The target here was a DUF7344 domain-containing protein from Halobacteria, a group of salt-loving archaea. The binder was an antibody Fv, a VH domain paired with a VL domain. Everything that follows, structures and outcomes alike, came from computation; no binding was measured.

The target chain reads: MMENVTHEDEDNQLSNDVLFDVLSHERRRFALYCLKRYQTPISLVDLADEVARLEYDAETPLQVSGEDVKEIYLHLYHSHIPRMEEANLLKYSQENDTVYLKSDISDLKPGKFI

The site was mostly helical. It offered acidic residues at Asp46 and Asp49, a lysine at Lys70, and a run of Tyr73, Leu74, Tyr77 and His78, with the stretch from Tyr92 to Asp97 alongside. Binder residues carry VH or VL in what follows, target residues are called the target's, and numbering is sequential along each chain.

The starting binder, our first baseline, reads: VH: EVQLVQSGAEVKKPGASVKVSCKASGYTSTIPFIYWVRQAPGQGLEWIGEIYPQRGYTNFNEKFKSRATLTVDTSTSTAYLELSSLRSEDTAVYYCARGFSFIYWGQGTLVTVSS VL: DIQMTQSPSSLSASVGDRVTITCKASQNVGKALAWFQQKPGKAPKGLIYSGSRLQSGVPSRFSGSGSGTDFTLTISSLQPEDFATYYCQQGYGDPWTFGQGTKVEIK

Modelled complex:
Amino acid sequence: MMENVTHEDEDNQLSNDVLFDVLSHERRRFALYCLKRYQTPISLVDLADEVARLEYDAETPLQVSGEDVKEIYLHLYHSHIPRMEEANLLKYSQENDTVYLKSDISDLKPGKFI
Amino acid sequence: EVQLVQSGAEVKKPGASVKVSCKASGYTSTIPFIYWVRQAPGQGLEWIGEIYPQRGYTNFNEKFKSRATLTVDTSTSTAYLELSSLRSEDTAVYYCARGFSFIYWGQGTLVTVSS
Amino acid sequence: DIQMTQSPSSLSASVGDRVTITCKASQNVGKALAWFQQKPGKAPKGLIYSGSRLQSGVPSRFSGSGSGTDFTLTISSLQPEDFATYYCQQGYGDPWTFGQGTKVEIK
Repeated sequence: MMENVTHEDEDNQLSNDVLFDVLSHERRRFALYCLKRYQTPISLVDLADEVARLEYDAETPLQVSGEDVKEIYLHLYHSHIPRMEEANLLKYSQENDTVYLKSDISDLKPGKFI
Repeated sequence: EVQLVQSGAEVKKPGASVKVSCKASGYTSTIPFIYWVRQAPGQGLEWIGEIYPQRGYTNFNEKFKSRATLTVDTSTSTAYLELSSLRSEDTAVYYCARGFSFIYWGQGTLVTVSS
Repeated sequence: DIQMTQSPSSLSASVGDRVTITCKASQNVGKALAWFQQKPGKAPKGLIYSGSRLQSGVPSRFSGSGSGTDFTLTISSLQPEDFATYYCQQGYGDPWTFGQGTKVEIK
């Protein structure tokens, strides 16, 4: 049936398009990189610390001000994590304030884009 | 599984200080942001401030900044609010809460300030 | 300070009614808006975060919408346990502020 073949192709294309849209934002790319590097579950505050280190090109997260890390945590919590969860890249637990990387994205390596 | 358990009710005289505790449990890694909010009898909610223990970061509503102190004892996973120079208008239920959206709340600590 | 204004201040409703509560921020708060339910003598309970996202364990009859300055909490079919006071809260700017509350009473 033509509908079945069309849906499979469109589902794959839509999934790829959504993934590219999510990865178009630098902070989401840093977040994904950290999630793959540090193995999940990871707390959202620890993720924010590491994303801050990457964004500011710092050696340690402590070199970034608490106010700047709070801004990053705010954006992760309200925007980026929800967007990435909607795209099925991760799962967020409100109860523990933790992020779980979805296993079927293990082939995505943002660090490969050198 | 996440729980915030607060210390019991306090009765204070004007000019005294109070220290409210908030014990966090159920965390498997770092202690997240802890927020403090109060509610006077029959009134709405008022944000006091926040602490991010991992960085020692604190931030306060300007109304309380000169009288409030927030600390955390990481060995016991217990946050503290200390409010000094108490007045009768400080009579309220004091809550600790977790996360930007205040997902989990302590049970509240009634602080009564009367002469 | 960012002022949060809820409408209405109170309402009377019957079980099964659709209830809509609005919250207006005095400036753009993006999606940094949460909704809480509070029953007498109890701590507040989170319902909605980030404007529209349902907290875990909250019934699907609760929904939130809006972004920027205008936000809405909807209860699609009011249940006996939903009679309470509801608050919105912005988490965008210091100090974080709450709406004055909306009391939902049984008719």

The first variant carried two replacements, VH Arg55Trp in CDR-H2 and VL Lys31Thr in CDR-L1. Together they were predicted to be neutral for binding the target, relative to the baseline. VH Arg55 had paired with the target's Asp49 and hydrogen-bonded to the backbone of Pro61 and Val64. Trp55 moved onto Val45, Val69, Lys70 and Tyr73 and kept a hydrogen bond to Asp49, so aromatic packing may have made up for the lost charge pairing. VL Thr31 gained a hydrogen bond to the backbone of the target's His78. The baseline stayed as it was.

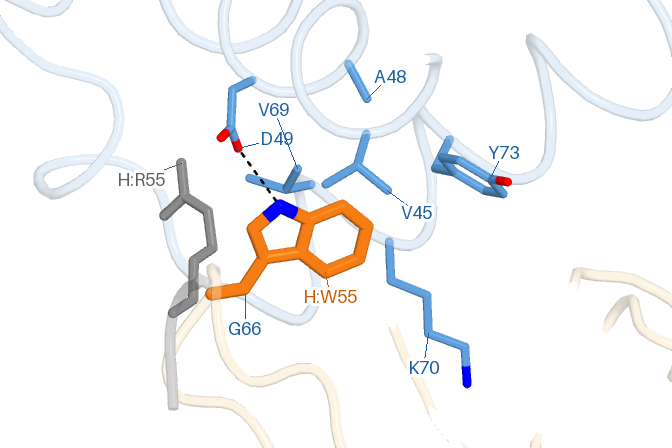
VH Arg55Trp, with the old side chain in gray, the new one in orange, and the target's residues, including Asp49, Lys70 and Tyr73, in blue. The close-ups each come from a single predicted structure, whose polar contacts are dashed; only those that persist from model to model count as bonds in the text.

The next variant held VL Lys31Thr alone. Following this replacement, the binder was predicted to bind the target about as strongly as before. Both Lys31 and Thr31 only grazed the target's His78, which may be why so little changed. Elsewhere, VH Arg98 lost its hydrogen bond to the backbone of Gln94, and VH Phe100 lost its packing on Lys70. The baseline was kept.

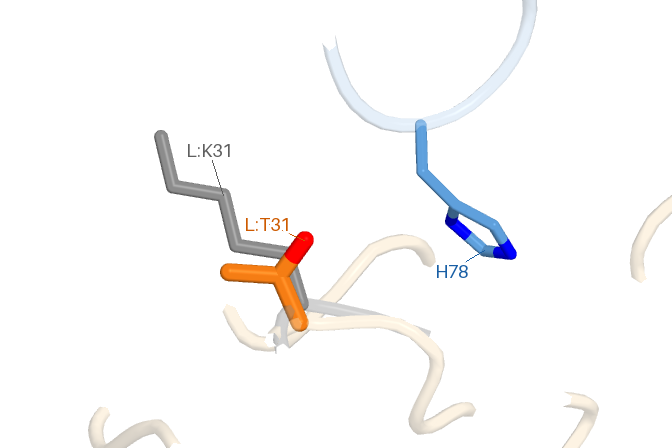
VL Lys31Thr beside the target's His78.

Then came three replacements at once: VH Tyr52Gly in CDR-H2, VL Tyr49Ile in the framework and VL Ser50Phe in CDR-L2. Under this trio, predicted binding to the target was worse. VH Tyr52 had packed on the target's Val45 and hydrogen-bonded to Asp49; VL Tyr49 had covered Tyr77 and Gln94; VL Ser50 had hydrogen-bonded to His78. The model did not place the new residues reliably. Glycine has no side chain with which to replace tyrosine's contacts, a likely part of the loss, but the three were never separated. The baseline did not change.

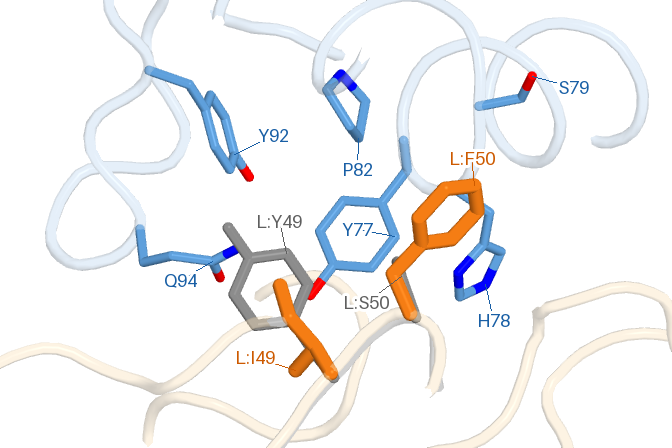
VL Ser50Phe and VL Tyr49Ile, the variant laid onto the earlier design's pose, near the target's Tyr77, His78 and Gln94.

Another variant paired VH Tyr104Trp, in CDR-H3, with VL Arg53Ser, in CDR-L2. Bottom line on the pair: poorer predicted binding. VH Tyr104 had packed on the target's Glu95, while VL Arg53 had packed on Pro82 and formed a salt bridge with Glu86. Uncharged serine cannot form that salt bridge, which may have contributed, though neither new side chain had a dependable position in the model. The pair was dropped.

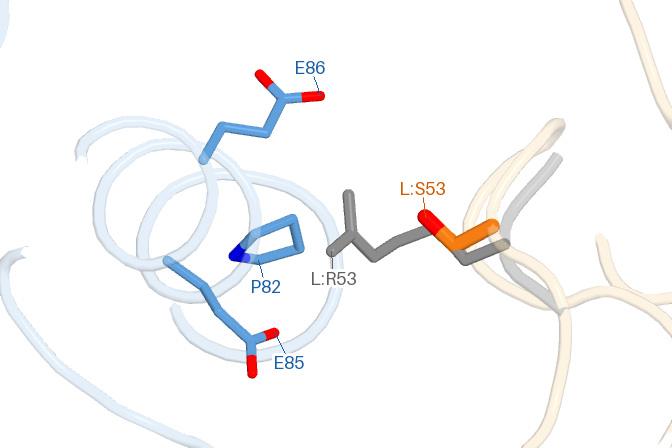
VL Arg53Ser near the target's Pro82, Glu85 and Glu86.

The following variant joined VH Gln54Arg in CDR-H2 to VH Phe100Pro in CDR-H3. The predicted binding verdict for these two: improved. Gln54 had hydrogen-bonded to the target's Asp46 and Asp49; Arg54 made salt bridges with both and packed on Val45. Pro100 kept Phe100's packing on Tyr73, Leu74 and Tyr77 but gave up Lys70. VH Pro32 also came to rest on Tyr73 and Asp97. Positive charge facing two acids is a plausible source of gain, but the two replacements were not tested apart. Both were carried forward into a new baseline.

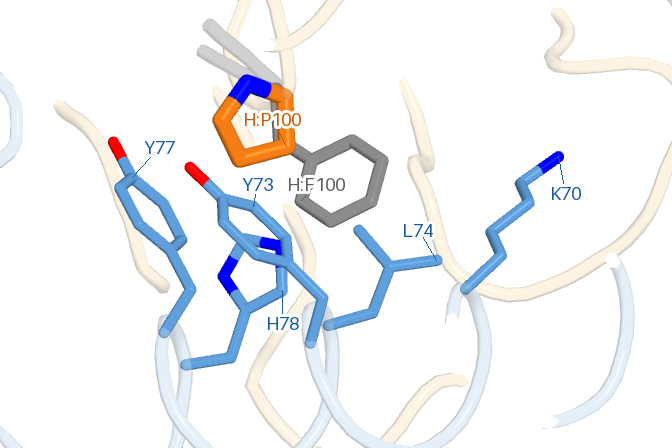
VH Phe100Pro beside the target's Tyr73, Leu74 and Tyr77.

On that baseline, VH Pro32Arg in CDR-H1 was combined with VL Gln55Glu in CDR-L2. The pair was predicted to be strongly detrimental to binding the target, relative to the baseline. VH Pro32 had packed on the target's Tyr73 and Asp97; VL Gln55 had only brushed Gln94. The replacements had no trustworthy pose. Perhaps the spot by Tyr73 suited a compact, nonpolar residue better than a long, charged one, though VL Glu55 may have played a part. Neither was kept.

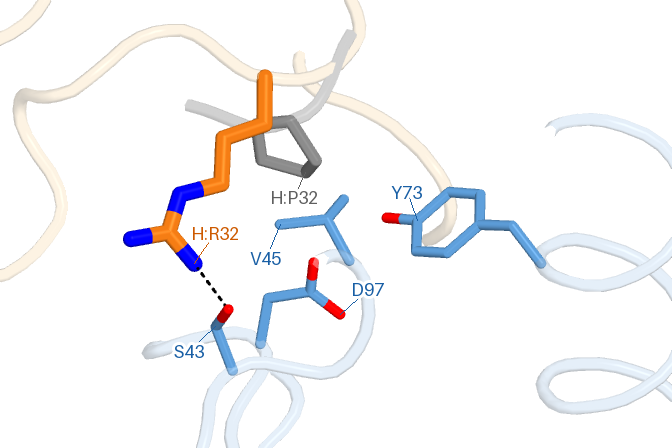
VH Pro32Arg near the target's Val45, Tyr73 and Asp97.

VL Tyr92Asn, in CDR-L3, was then tried alone. Following it, the binder was predicted to bind the target about as strongly as before. Neither Tyr92 nor Asn92 had a lasting contact with the target, which fits the small effect. VH Pro32 did lose its packing on the target's Asp97. The baseline remained in place.

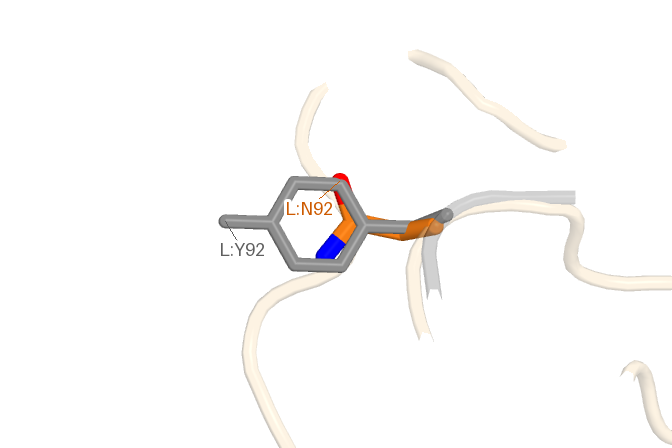
VL Tyr92Asn, with no target residue close enough to be drawn.

The next variant returned to two familiar positions, with VH Tyr52Arg in CDR-H2 and VL Lys31Thr in CDR-L1. Under these replacements, predicted binding to the target was better. VH Arg52 kept Tyr52's packing on the target's Val45 and added a salt bridge with Asp49. VL Thr31 still just grazed His78. The new charge pairing is the likelier contributor, since Lys31Thr alone had changed little on the starting design, but that was a different background. VH Tyr104 also gained a hydrogen bond to the backbone of Glu95, while VH Ser101 lost one to Tyr77. Both replacements were carried forward.

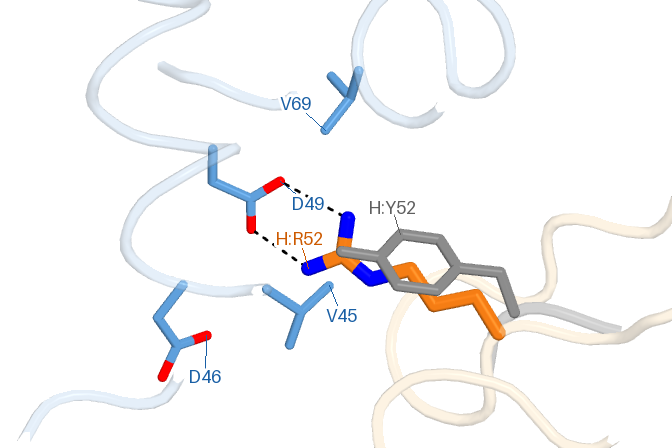
VH Tyr52Arg near the target's Val45, Asp46 and Asp49.

Two CDR-H3 replacements followed, VH Gly99Asp and VH Ser101Pro. Bottom line on the pair: much poorer predicted binding. Gly99 had lightly touched the target's Tyr73, and Ser101 had packed on Tyr77. With no reliable pose for either new residue, the contacts could not explain the size of the drop or assign it to one position. The baseline stood.

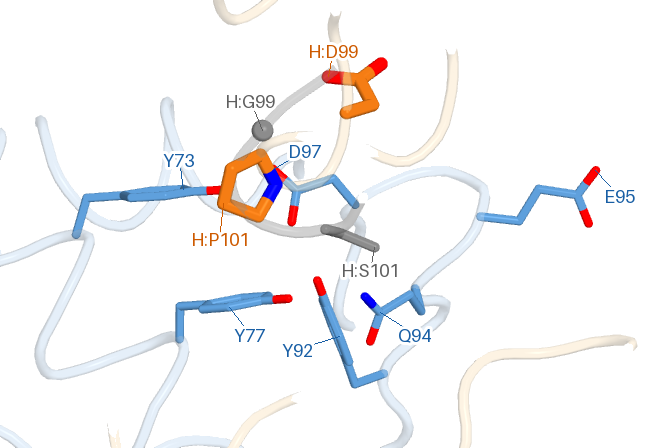
VH Ser101Pro and VH Gly99Asp near the target's Tyr73, Tyr77 and Asp97.

A broader variant carried VH Thr28Tyr in CDR-H1, VH Arg98Gly in CDR-H3 and VL Ser56Lys in CDR-L2. The predicted binding verdict for the three: much worsened. Thr28 had barely met the target's Asn96. VH Arg98 had hydrogen-bonded to the backbone of Gln94 and Glu95, and VL Ser56 had contacted those same two residues. Glycine has no side chain to restore Arg98's bonds, so that loss may have contributed, but the new residues were not confidently placed. None was retained.

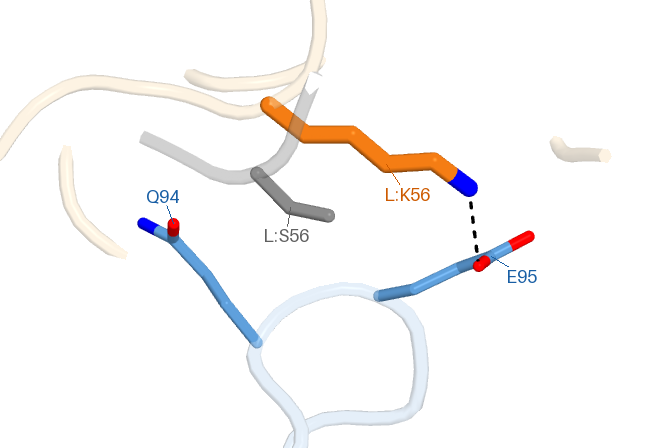
VL Ser56Lys near the target's Gln94 and Glu95.

Next came VH Tyr57Ala in CDR-H2, VH Arg98His in CDR-H3 and VL Leu54Tyr in CDR-L2. This set was predicted to be detrimental to binding the target, relative to the baseline. Tyr57 had packed on the target's Gly66, Glu67 and Lys70; Ala57 held nothing steadily, probably because it is too small to cover the same surface. His98 made only slight contact where Arg98 had hydrogen-bonded, and VL Tyr54 lost the backbone hydrogen bond Leu54 had made to Gln94. VH Arg52 did gain a salt bridge with Asp46. The losses came together, so none can be singled out, and the baseline held.

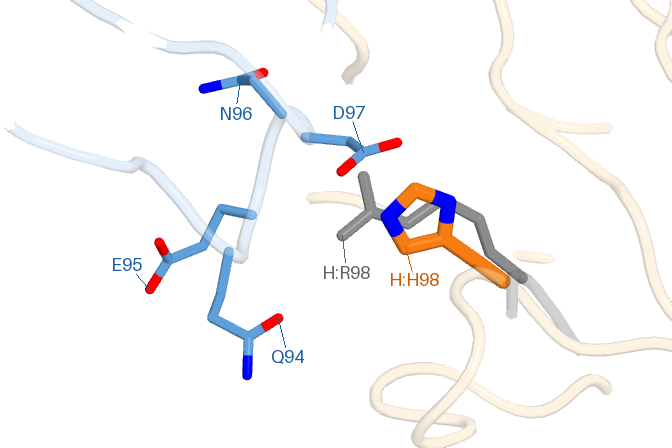
VH Arg98His near the target's Gln94, Glu95 and Asp97.

Another trio combined VH Ser101Lys in CDR-H3 with VL Leu54Ile and VL Ser56Gly in CDR-L2. Following these replacements, the binder was predicted to bind the target far more weakly. Ser101 had packed on the target's Tyr77, while VL Leu54 and Ser56 had both made backbone hydrogen bonds to Gln94. A long, charged lysine may have been a poor fit against Tyr77, but no new residue was placed with confidence, and the light-chain changes could matter too. All three were left behind.

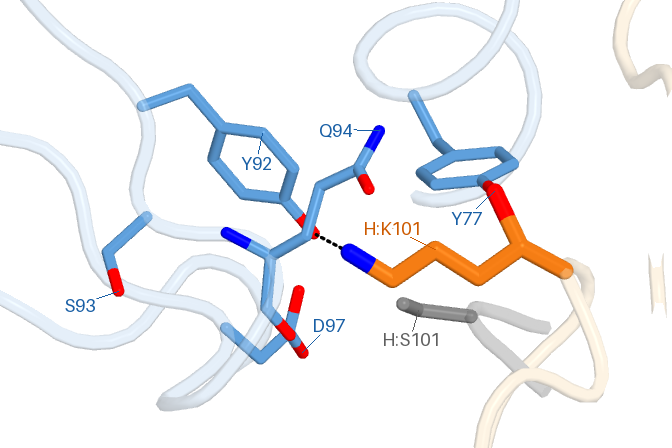
VH Ser101Lys near the target's Tyr77, Gln94 and Asp97.

VH Gly99Val in CDR-H3 was then paired with VL Leu54Pro in CDR-L2. Under the pair, predicted binding to the target was far worse. Val99 made a backbone hydrogen bond to the target's Tyr73, where Gly99 had merely touched it. VL Pro54 lost Leu54's backbone hydrogen bond to Gln94, and VH Tyr104 lost its bond to the backbone of Glu95. These changes look too modest to account for so large a drop. The baseline was unchanged.

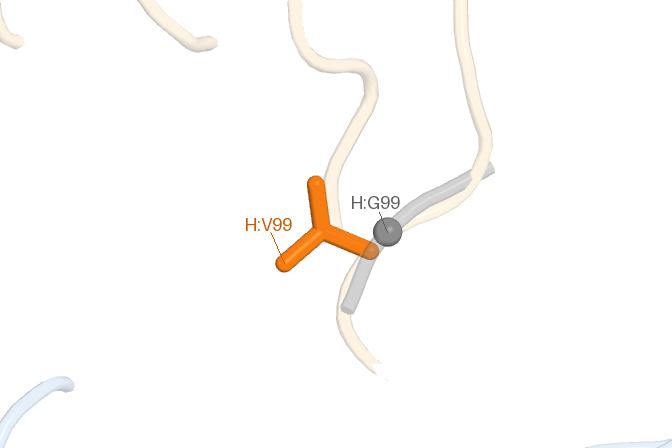
VH Gly99Val, with no target residue close enough to be drawn.

The next two were VH Pro100Glu in CDR-H3 and VL Ser50Asp in CDR-L2. Bottom line on the two: much poorer predicted binding. Pro100 had packed on the target's Tyr73, Leu74 and Tyr77, and VL Ser50 on His78. A charged glutamate probably suited that largely nonpolar, aromatic patch badly, although the model gave it no firm position and VL Asp50 changed alongside it. Neither went forward.

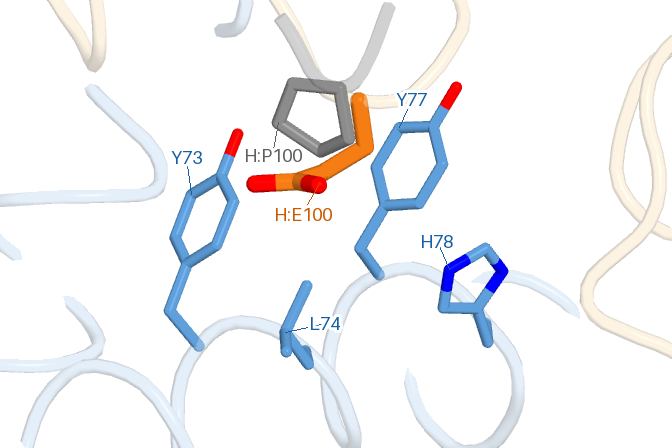
VH Pro100Glu near the target's Tyr73, Leu74 and Tyr77.

VH Ser101Pro came back, this time with VL Gly30Asp in CDR-L1 and VL Gly91Tyr in CDR-L3. The predicted binding verdict for this set: improved. Pro101 packed on the target's Leu74 as well as Tyr77. VL Asp30 packed on His78, and VL Tyr91 covered Tyr77 and His78, where Gly91 had only grazed Leu74 and His78. VL Thr31 gained a hydrogen bond to His78, while VH Pro100 lost Tyr73. More nonpolar and aromatic cover may explain the gain, but it belongs to the set. All three joined the baseline.

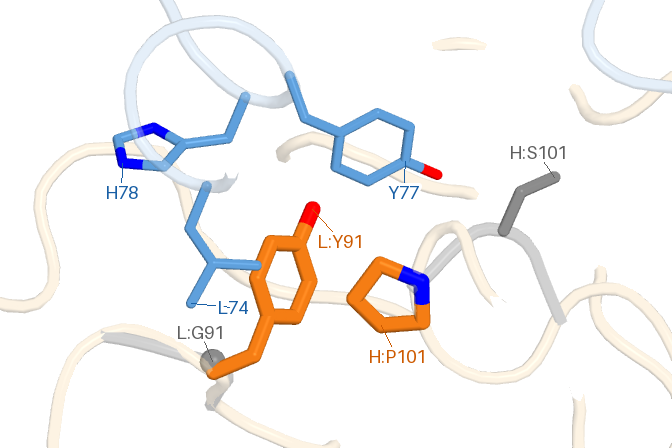
VH Ser101Pro and VL Gly91Tyr, the old binder laid onto the new pose, near the target's Leu74, Tyr77 and His78.

VH Ile31Asp, in CDR-H1, was tested by itself. It was predicted to be beneficial for binding the target, relative to the baseline. Ile31 had no steady contact, and Asp31 barely reached the target's Val45. Meanwhile VH Tyr57 lost its packing on Lys70, and VH Arg98 its bond to the backbone of Glu95. The contacts do not explain the gain; perhaps a charged side chain simply tolerated water better than isoleucine there. Asp31 was carried forward.

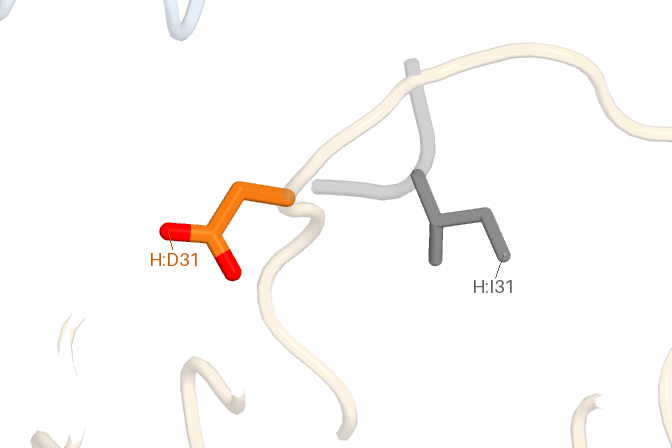
VH Ile31Asp, the old binder laid onto the new pose, with no target residue close enough to be drawn.

VH Pro32Ser in CDR-H1 was then combined with VH Gly99Asp in CDR-H3. Following the pair, the binder was predicted to bind the target more weakly. Neither Pro32 nor Ser32 held a steady contact in this background. Asp99 packed on the target's Tyr73 but sat close to Asp97, and VH Asp31 now lay near Asp46 and Asp49. Repulsion between these like charges may have contributed. The baseline was retained.

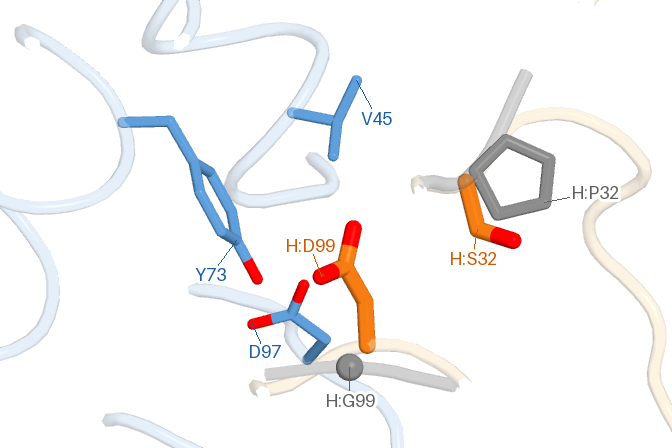
VH Gly99Asp and VH Pro32Ser near the target's Val45, Tyr73 and Asp97.

One more variant joined VH Gly99Asp and VH Ile103Ser, both in CDR-H3, to VL Asp94Ser in CDR-L3. Under these replacements, predicted binding to the target was essentially unaffected. Asp99 again sat near the target's Asp97, but it also hydrogen-bonded to Tyr73. Ser103 exchanged Ile103's packing on Gln94 for a hydrogen bond. VL Ser94 gave up a salt bridge with Lys70, along with an unfavorable closeness to Glu67. Gains and losses may have roughly cancelled. The baseline stayed put.

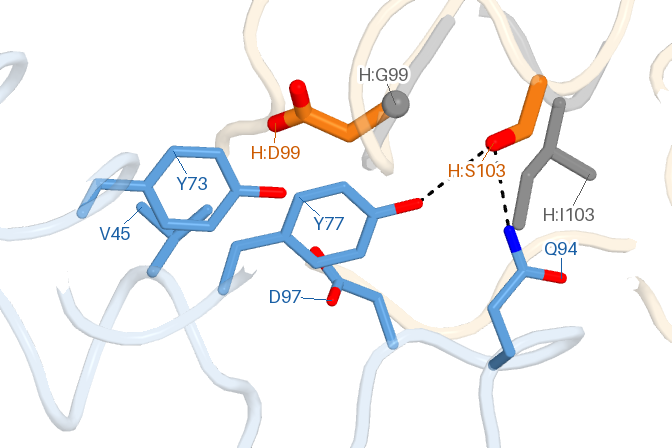
VH Gly99Asp and VH Ile103Ser near the target's Tyr73, Gln94 and Asp97.

That left the Ile31Asp variant as the overall best, predicted to bind far better than the starting design. It carried VH Ile31Asp, Tyr52Arg, Gln54Arg, Phe100Pro and Ser101Pro, with VL Gly30Asp, Lys31Thr and Gly91Tyr.

The final binder reads: VH: EVQLVQSGAEVKKPGASVKVSCKASGYTSTDPFIYWVRQAPGQGLEWIGEIRPRRGYTNFNEKFKSRATLTVDTSTSTAYLELSSLRSEDTAVYYCARGPPFIYWGQGTLVTVSS VL: DIQMTQSPSSLSASVGDRVTITCKASQNVDTALAWFQQKPGKAPKGLIYSGSRLQSGVPSRFSGSGSGTDFTLTISSLQPEDFATYYCQQYYGDPWTFGQGTKVEIK

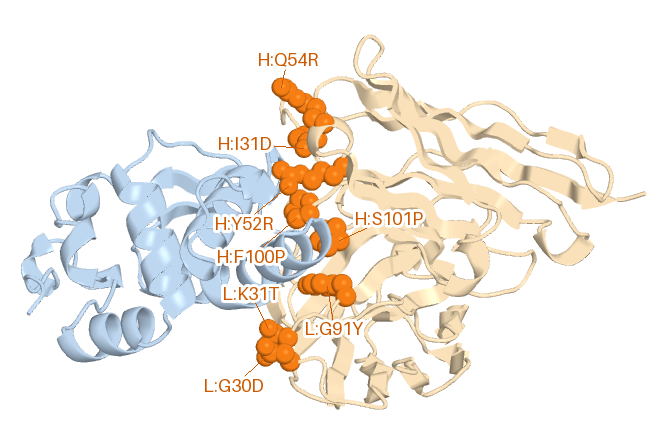
The whole final complex, with the target in pale blue, the binder in pale orange, and the side chains that differ from the start as orange spheres.

So what did this target want from a binder? Facing Asp46 and Asp49, the predictions favored positive charge from CDR-H2. In the final model VH Arg52 and Arg55 both paired with Asp49. Arg54 arrived with a favorable pair, though it had no listed contact at the end. Arg55 was not strictly required, since a variant with tryptophan there held level on the starting design.

Lys70 called for the opposite charge, supplied by VH Glu50 and VL Asp94. Glu50 was never replaced, and losing Asp94 was tolerated within a group. Beside Lys70, VH Tyr57 offered a broad aromatic surface, and alanine there came with weaker predicted binding.

Around Leu74, Tyr77 and His78, the predictions favored compact nonpolar or aromatic side chains: VH Pro100 and Pro101, and VL Tyr91. Glutamate at VH 100 and lysine at VH 101 both appeared in variants that fell sharply, so charge there looks risky, if not proven harmful. Along Gln94 and Glu95, VH Tyr104 and VL Tyr49 supplied contacts worth keeping, while VH Ile103 seemed open to a polar substitute.

Some cautions remain. VH Pro32 is best left alone, since both variants that replaced it lost ground, each with a partner change. Aspartate at VH 99 ranged from neutral to much worse depending on its company, so acid near Asp97 deserves care. And VH Asp31, the one gain tested singly, is favored by the predictions without a contact to explain it.